Biochemist: The target is a DUF3240 domain-containing protein from Hyphomicrobiales: MQIVEVFLPLDTGSGIPIEPEIIEGIVGGLADRFGGATAFTRAPADGLWKQGATMQKDRILIIEVMVSELDQGWWKKYRTKLEREFEQDEVLIRVTSCRTI

The starting nanobody, numbered sequentially, is: EVQLVESGGGLVKPGGSLRLSCAASGFIEEMDVMAWFRQAPGKEREFVSAIDDDGFTAYADSVKGRFTISRDNAKNSLYLQMNSLRAEDTAVYYCARQDFAYSYSAEKFYEYWGQGTLVTVSS

The two are predicted to dock like this:
């Protein structure tokens, strides 16, 4: 089993929030395809480990799905489409191995 | 501009079969979802089935096992094979498409709609 986490900023660089219906649609689409999805928000993380580097202060939506097999090709296409749809330079998708009881 | 045109509707007896087609024209995005919705007289439009560009399918419980959705990406065409038809399947069937895989079953995310094709299941 693998946990796939999609990190999507909820506010654009111009300060315009993404519509709640669009967020609902993203979560719903992943839930429909993978049999369920969990979404939560997290405060922005500041990444100032090297001088001058600052993470955006936007709220981050984390959408979590669990998959038995990881289709890397599909997830790469999905990431690219998200980047275009939300005009982001890079959308982070993190994969973590897990077992369920 | 995307245009969707349905065909294949008609009159059929209970237990019969029909195959609906939908021809899509215009620019087609990757990671799209195409779907069939239907509206019976006096009822709200309801989800029937969806298929994404990768071939993943979803079905409403009421049609699962009887209907089969498919698509031909080379022809930009969507199909619905309807078997074991029942009177309650009588409706106008609509082809729909969204450019991104939001919710597969929620009609509010479908941006493009055909004009519909009538299916009548009657003795």
């Amino acid at each position: 089993m693998q946990i796939v986490e999609v990190f999507l900023p909820l506010d654009t660089g111009s300060g315009i929030p993404i519509e709640p219906e669009i967020i609902e649609g993203i979560v719903g689409g992943l839930a429909d395809r993978f049999g369920g999805a969990t979404a939560f928000t997290r405060a922005p993380a500041d990444g100032l480990w090297k001088q001058g580097a600052t993470m955006q202060k936007d709220r981050i939506l984390i959408i979590e799905v669990m998959v038995s097999e990881l289709d890397q090709g599909w997830w790469k296409k999905y990431r690219t489409k998200l980047e275009r749809e939300f005009e982001q330079d890079e959308v982070l998708i993190r994969v973590t191995s897990c077992r369920t009881i | 501009e995307v245009q969707l045109v349905e065909s294949g509707g008609g009159l059929v007896k209970p237990g019969g079969s029909l195959r609906l087609s939908c021809a899509a024209s215009g620019f087609i995005e990757e990671m799209d979802v195409m779907a069939w919705f239907r509206q019976a007289p006096g009822k709200e439009r309801e989800f029937v089935s969806a298929i994404d560009d990768d071939g993943f399918t979803a079905y409403a419980d009421s049609v699962k096992g009887r209907f089969t959705i498919s698509r031909d990406n080379a022809k930009n065409s969507l199909y619905l094979q309807m078997n074991s038809l029942r009177a309650e399947d009588t409706a106008v069937y609509y082809c729909a498409r969204q450019d991104f895989a939001y919710s597969y079953s929620a009609e509010k995310f479908y941006e493009y709609w055909g004009q519909g094709t009538l299916v009548t299941v009657s003795s």

Structural biologist: All structures here, and all gains or losses in binding, are computed rather than measured.

Biochemist: Is it true that E30→Y in the nanobody's CDR1 would leave binding unaffected?

Structural biologist: No, predicted binding rises, and this design becomes the reference that further mutations build on. Glutamate offers only a backbone hydrogen bond to the target's K81. Tyrosine keeps it and lies against K77 and K81, which probably outweighs a lost hydrogen bond between binder Y102 and target E85.

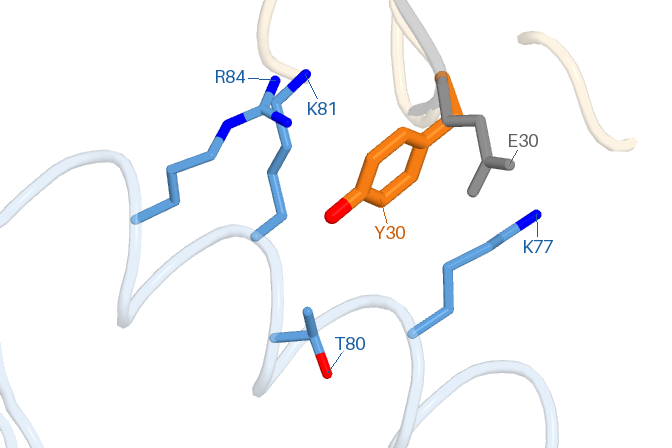
E30→Y near K77 and K81, with the old side chain gray, the new one orange and target residues blue. Each close-up shows one of several predicted models, with close polar atoms joined by dashes; the description keeps to bonds found in a majority of the models.

Biochemist: Does T57→P/A58→L in CDR2 retain, exceed or fall short of the reference's binding?

Structural biologist: It is predicted to exceed it, and becomes the reference. Position 57 has no stable target contact either way, but leucine reaches the target's D32, which binder F56 stops touching. The hydrogen bond from binder Y102 also returns. Neither mutation can be credited alone.

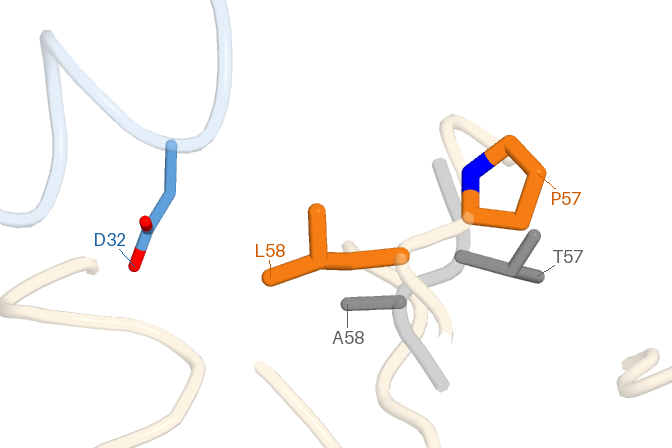
T57→P/A58→L with the target's D32.

Biochemist: Does F56→Y leave binding unchanged?

Structural biologist: Yes, the prediction is about the same, so F56 stays. Either ring at this CDR2 position rests on the target's R33. The added hydroxyl bonds to that arginine's backbone without evident benefit.

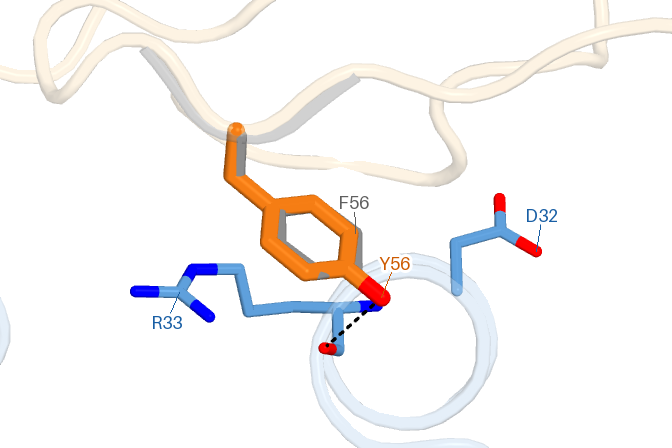
F56→Y beside the target's D32 and R33.

Biochemist: Would D52→Y/F100→E leave binding unaffected?

Structural biologist: No, modelled binding drops sharply. In CDR2, position 52 trades its salt bridge to the target's R33 for packing against R33 and W74. In CDR3, position 100 gives up its packing against the target's Y78, K81 and L82 and puts a negative charge near E85. Either change could hurt, and neither is kept.

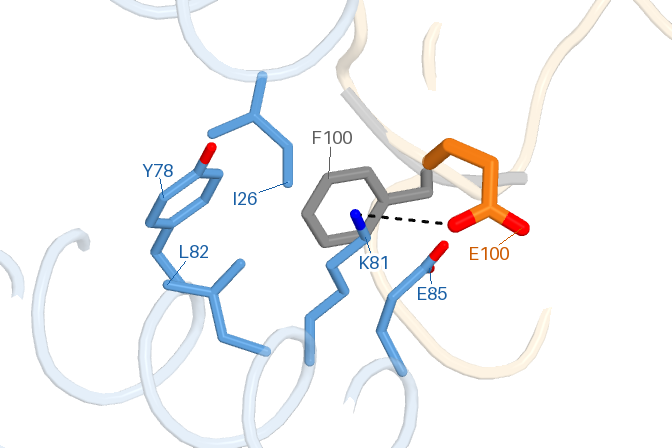
F100→E among the target's Y78, K81, L82 and E85.

Biochemist: How does Y30→D/D53→Y compare with the reference?

Structural biologist: It roughly retains the predicted binding, so the reference stands. D30 still touches the target's K77 and forms a salt bridge with K81, while position 53 in CDR2 loses its bridge to K77 and only grazes it. A gain may offset a loss, or both may matter little.

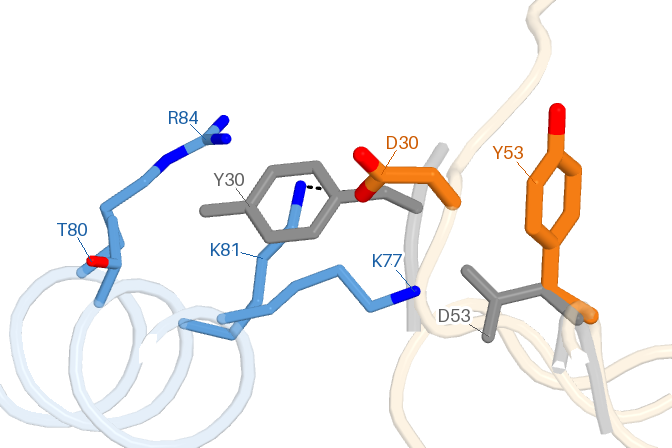
Y30→D/D53→Y near the target's K77 and K81.

Biochemist: Does F56→Y/Y102→L leave binding unchanged?

Structural biologist: Yes, computed binding holds, and the pair is not adopted. Y56 again bonds to the backbone of the target's R33. In CDR3, L102 keeps contact with the target's G25 and I26 but loses I22 and the hydrogen bond to E85, which binder F100 now touches. A smaller hydrophobic side chain seems adequate here.

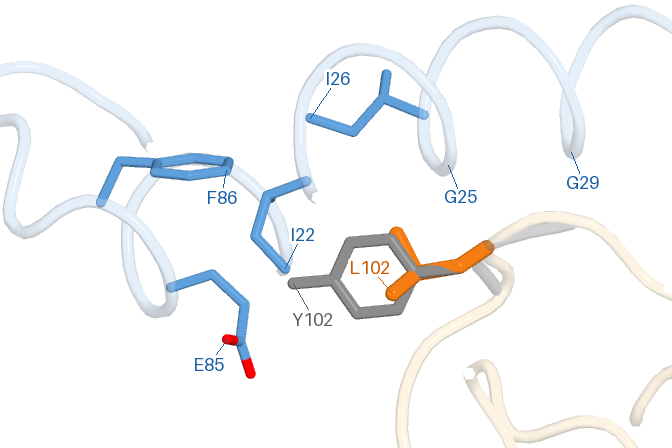
Y102→L with the target's I22, G25, I26 and E85.

Biochemist: Is it true that D52→I would leave binding unaffected?

Structural biologist: Yes, essentially unaffected in the prediction, so D52 stays. Isoleucine loses the salt bridge to the target's R33 and only brushes R33 and W74. That bridge appears dispensable, perhaps because binder D54 also pairs with R33.

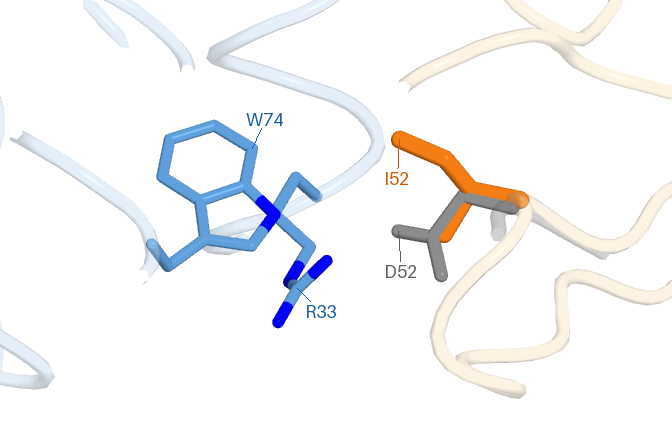
D52→I beside the target's R33 and W74.

Biochemist: Does D52→Y alone match, exceed or fall short of the reference?

Structural biologist: Its predicted binding falls far short. Tyrosine replaces the salt bridge with packing against the target's R33 and W74, while binder Y30 and M31 lose their hold on target K81. Since isoleucine is tolerated, I infer that the ring's bulk shifts the binder. This mutation could also account for the drop with D52→Y/F100→E, leaving the cost of F100→E unknown.

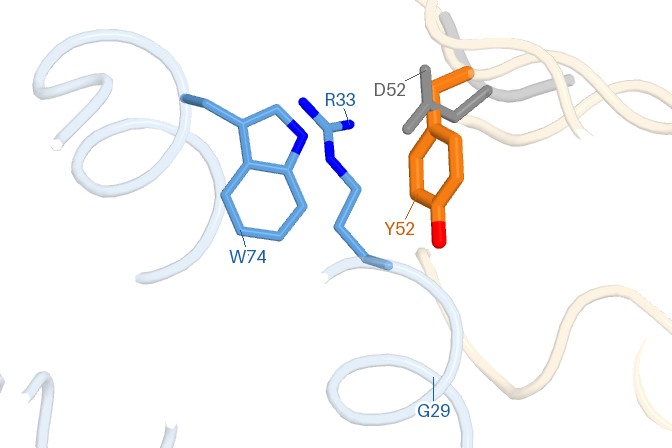
D52→Y with the target's G29, R33 and W74.

Biochemist: Does Y104→F in CDR3 leave binding unchanged?

Structural biologist: Yes, expected binding is similar, and Y104 stays. Phenylalanine loses contact with the target's G29 but preserves the packing and backbone hydrogen bond with D32, so the hydroxyl seems to add little.

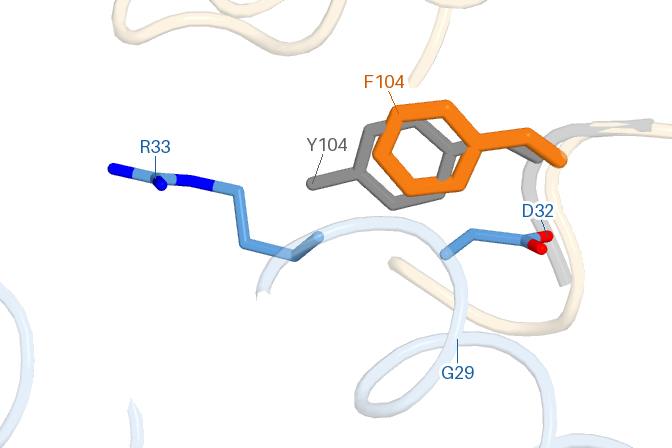
Y104→F near the target's G29 and D32.

Biochemist: Would E29→Q/F56→E leave binding unaffected?

Structural biologist: No, binding is predicted to drop, so the reference stands. In CDR1, E29 pairs with the target's K81 and R84, whereas neutral glutamine finds no lasting partner. At 56, glutamate scarcely reaches the target's R33, where the ring used to rest. Lost charge pairing, lost packing or both may be responsible.

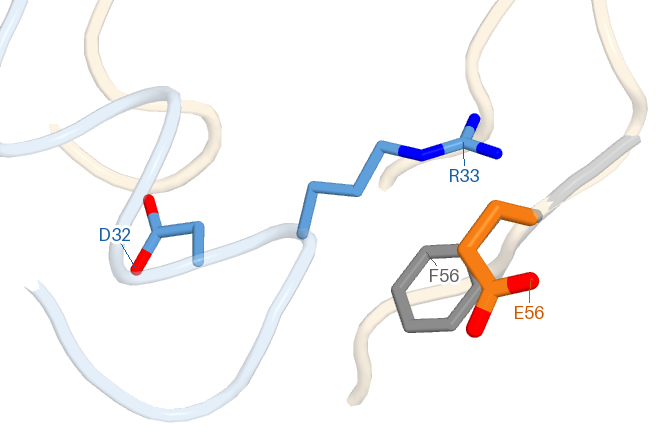
F56→E beside the target's D32 and R33.

Biochemist: Where does F109→Y stand against the reference?

Structural biologist: About level in modelled binding, so F109 stays. This CDR3 ring lies against the target's E21 and G25. Tyrosine hydrogen-bonds to both backbones but loses the packing on E21. The new bonds may merely repay the cost of taking a hydroxyl out of water.

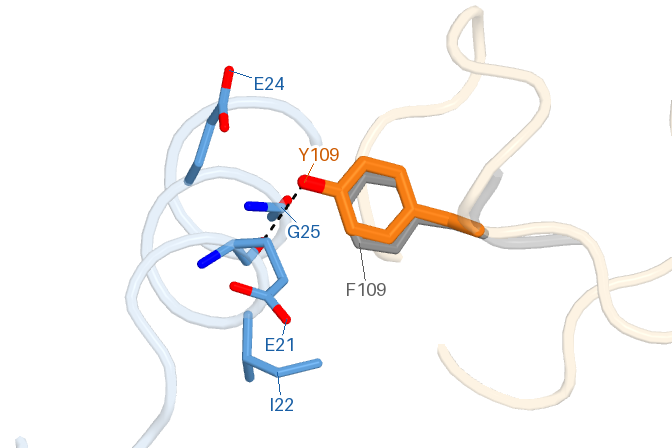
F109→Y near the target's E21 and G25.

Biochemist: Does S103→L/Y104→H leave binding unchanged?

Structural biologist: No, predicted binding falls steeply, and the pair is dropped. Binder S103 nestles against the target's G28, bonds backbone to backbone with G25 and, like binder Y104, hydrogen-bonds to D32. Leucine and histidine lose these bonds and only skim the helix. Its glycines let a loop come very close, so leucine may be too large, though histidine could share the blame.

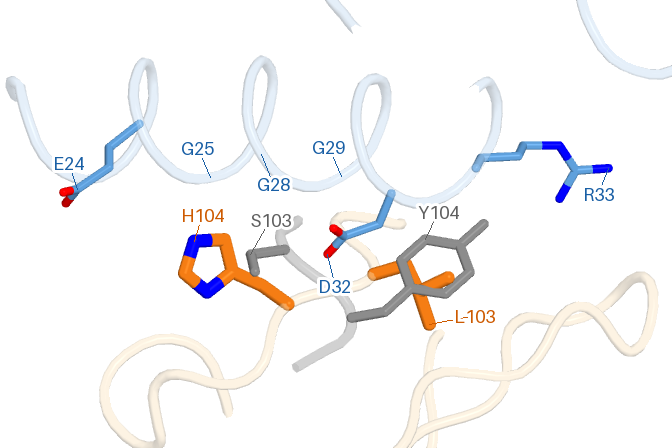
S103→L/Y104→H along the target's G25, G28, G29 and D32.

Biochemist: Is it true that D54→L/S105→Y would leave binding unaffected?

Structural biologist: No, computed binding is much weaker, and neither is kept. In CDR2, leucine removes a negative charge near the target's D71 and touches R33 and W74, but forfeits the salt bridge to R33. In CDR3, tyrosine leans on the target's D32, which serine hardly reached. Binder Y30 also loses target K81, and Y102 loses I22. The missing bridge or the added bulk may unsettle the fit.

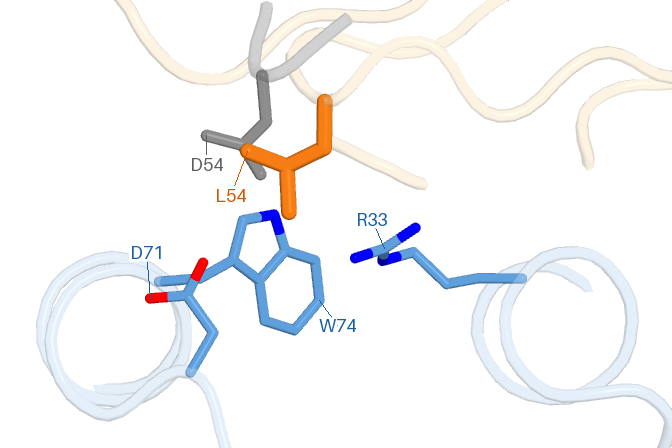
D54→L among the target's R33, D71 and W74.

Biochemist: Does A101→P in CDR3 retain, exceed or fall short of the reference's binding?

Structural biologist: It exceeds it in the prediction and becomes the reference. Alanine only grazes the target's G29, whereas proline sits against Y78, and neighbouring binder F100 extends its contacts to the target's E85 and F86. Proline restricts the backbone and may hold the loop in a shape that suits this patch.

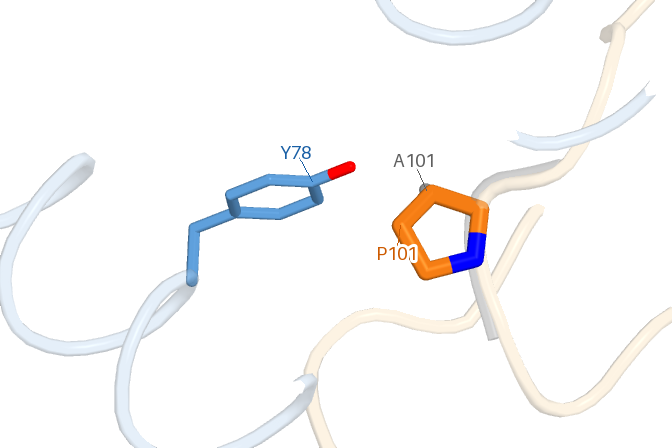
A101→P beside the target's Y78.

Biochemist: Does Y30→D/F109→Y leave binding unchanged?

Structural biologist: Yes, predicted binding is much the same, so the reference stands. Aspartate exchanges the ring's packing for salt bridges to the target's K81 and R84, and Y109 again bonds to the backbones of target E21 and G25. The basic patch facing position 30 seems to accept either packing or charge pairing.

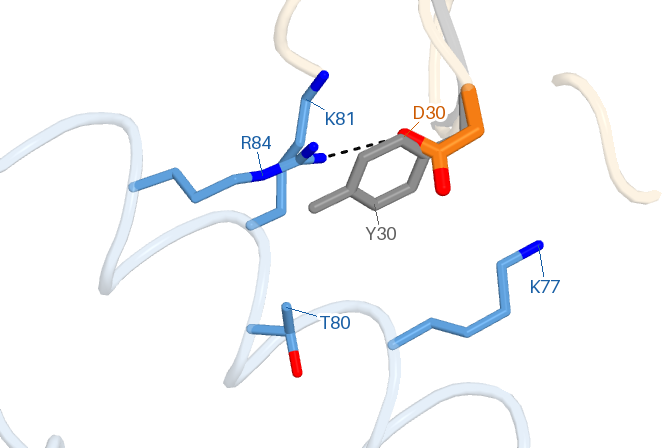
Y30→D near the target's K77, K81 and R84.

Biochemist: Would D53→N/S103→T leave binding unaffected?

Structural biologist: Yes, essentially, as modelled, and the pair is not adopted. Asparagine loses the salt bridge to the target's K77, but binder D54 takes it up. Threonine loses the hydrogen bond to target D32 yet keeps the backbone bond with G25 and the contact with G28, which may be what matters most there.

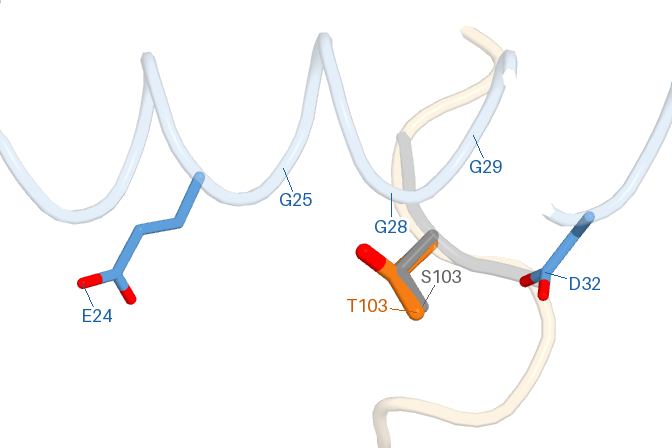
S103→T with the target's G25, G28 and D32.

Biochemist: Which design is best overall?

Structural biologist: The one carrying E30→Y/T57→P/A58→L/A101→P. It is predicted to bind far better than the start, with a confidently modelled interface: EVQLVESGGGLVKPGGSLRLSCAASGFIEYMDVMAWFRQAPGKEREFVSAIDDDGFPLYADSVKGRFTISRDNAKNSLYLQMNSLRAEDTAVYYCARQDFPYSYSAEKFYEYWGQGTLVTVSS

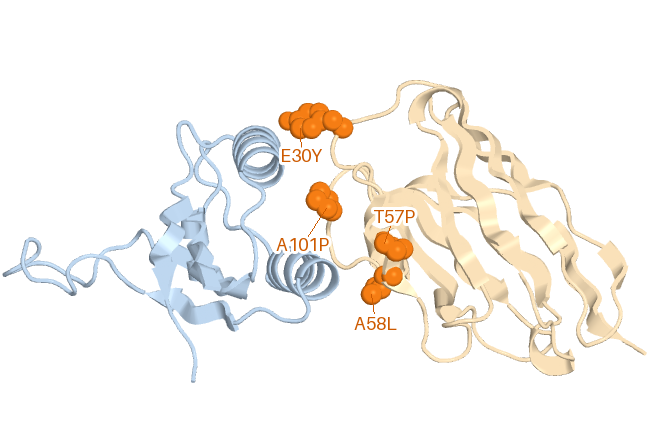
The whole final complex, with the target pale blue, the binder pale orange and side chains that differ from the start as orange spheres.

Biochemist: What does this target want from a binder?

Structural biologist: The predictions favor hydrophobic packing around the target's Y78 and K81, supplied by binder M31, F100 and P101. Beside that, they favor tyrosine or perhaps aspartate at 30, and probably an acid at 29, facing the target's basic side chains.

Along the target's glycine-rich helix, the better designs have a small serine or threonine at 103, tyrosine or phenylalanine at 104 and 109, and tyrosine or leucine at 102. Near the target's D32 and R33, they have aspartate at 54, an aromatic ring at 56, and proline and leucine together at 57 and 58.

Extra hydroxyls at 56 or 109 bring no predicted gain. The clearest thing to avoid is tyrosine at 52. Leucine at 54 or 103 and glutamate at 56 or 100 are also suspect, though each appears only alongside another mutation.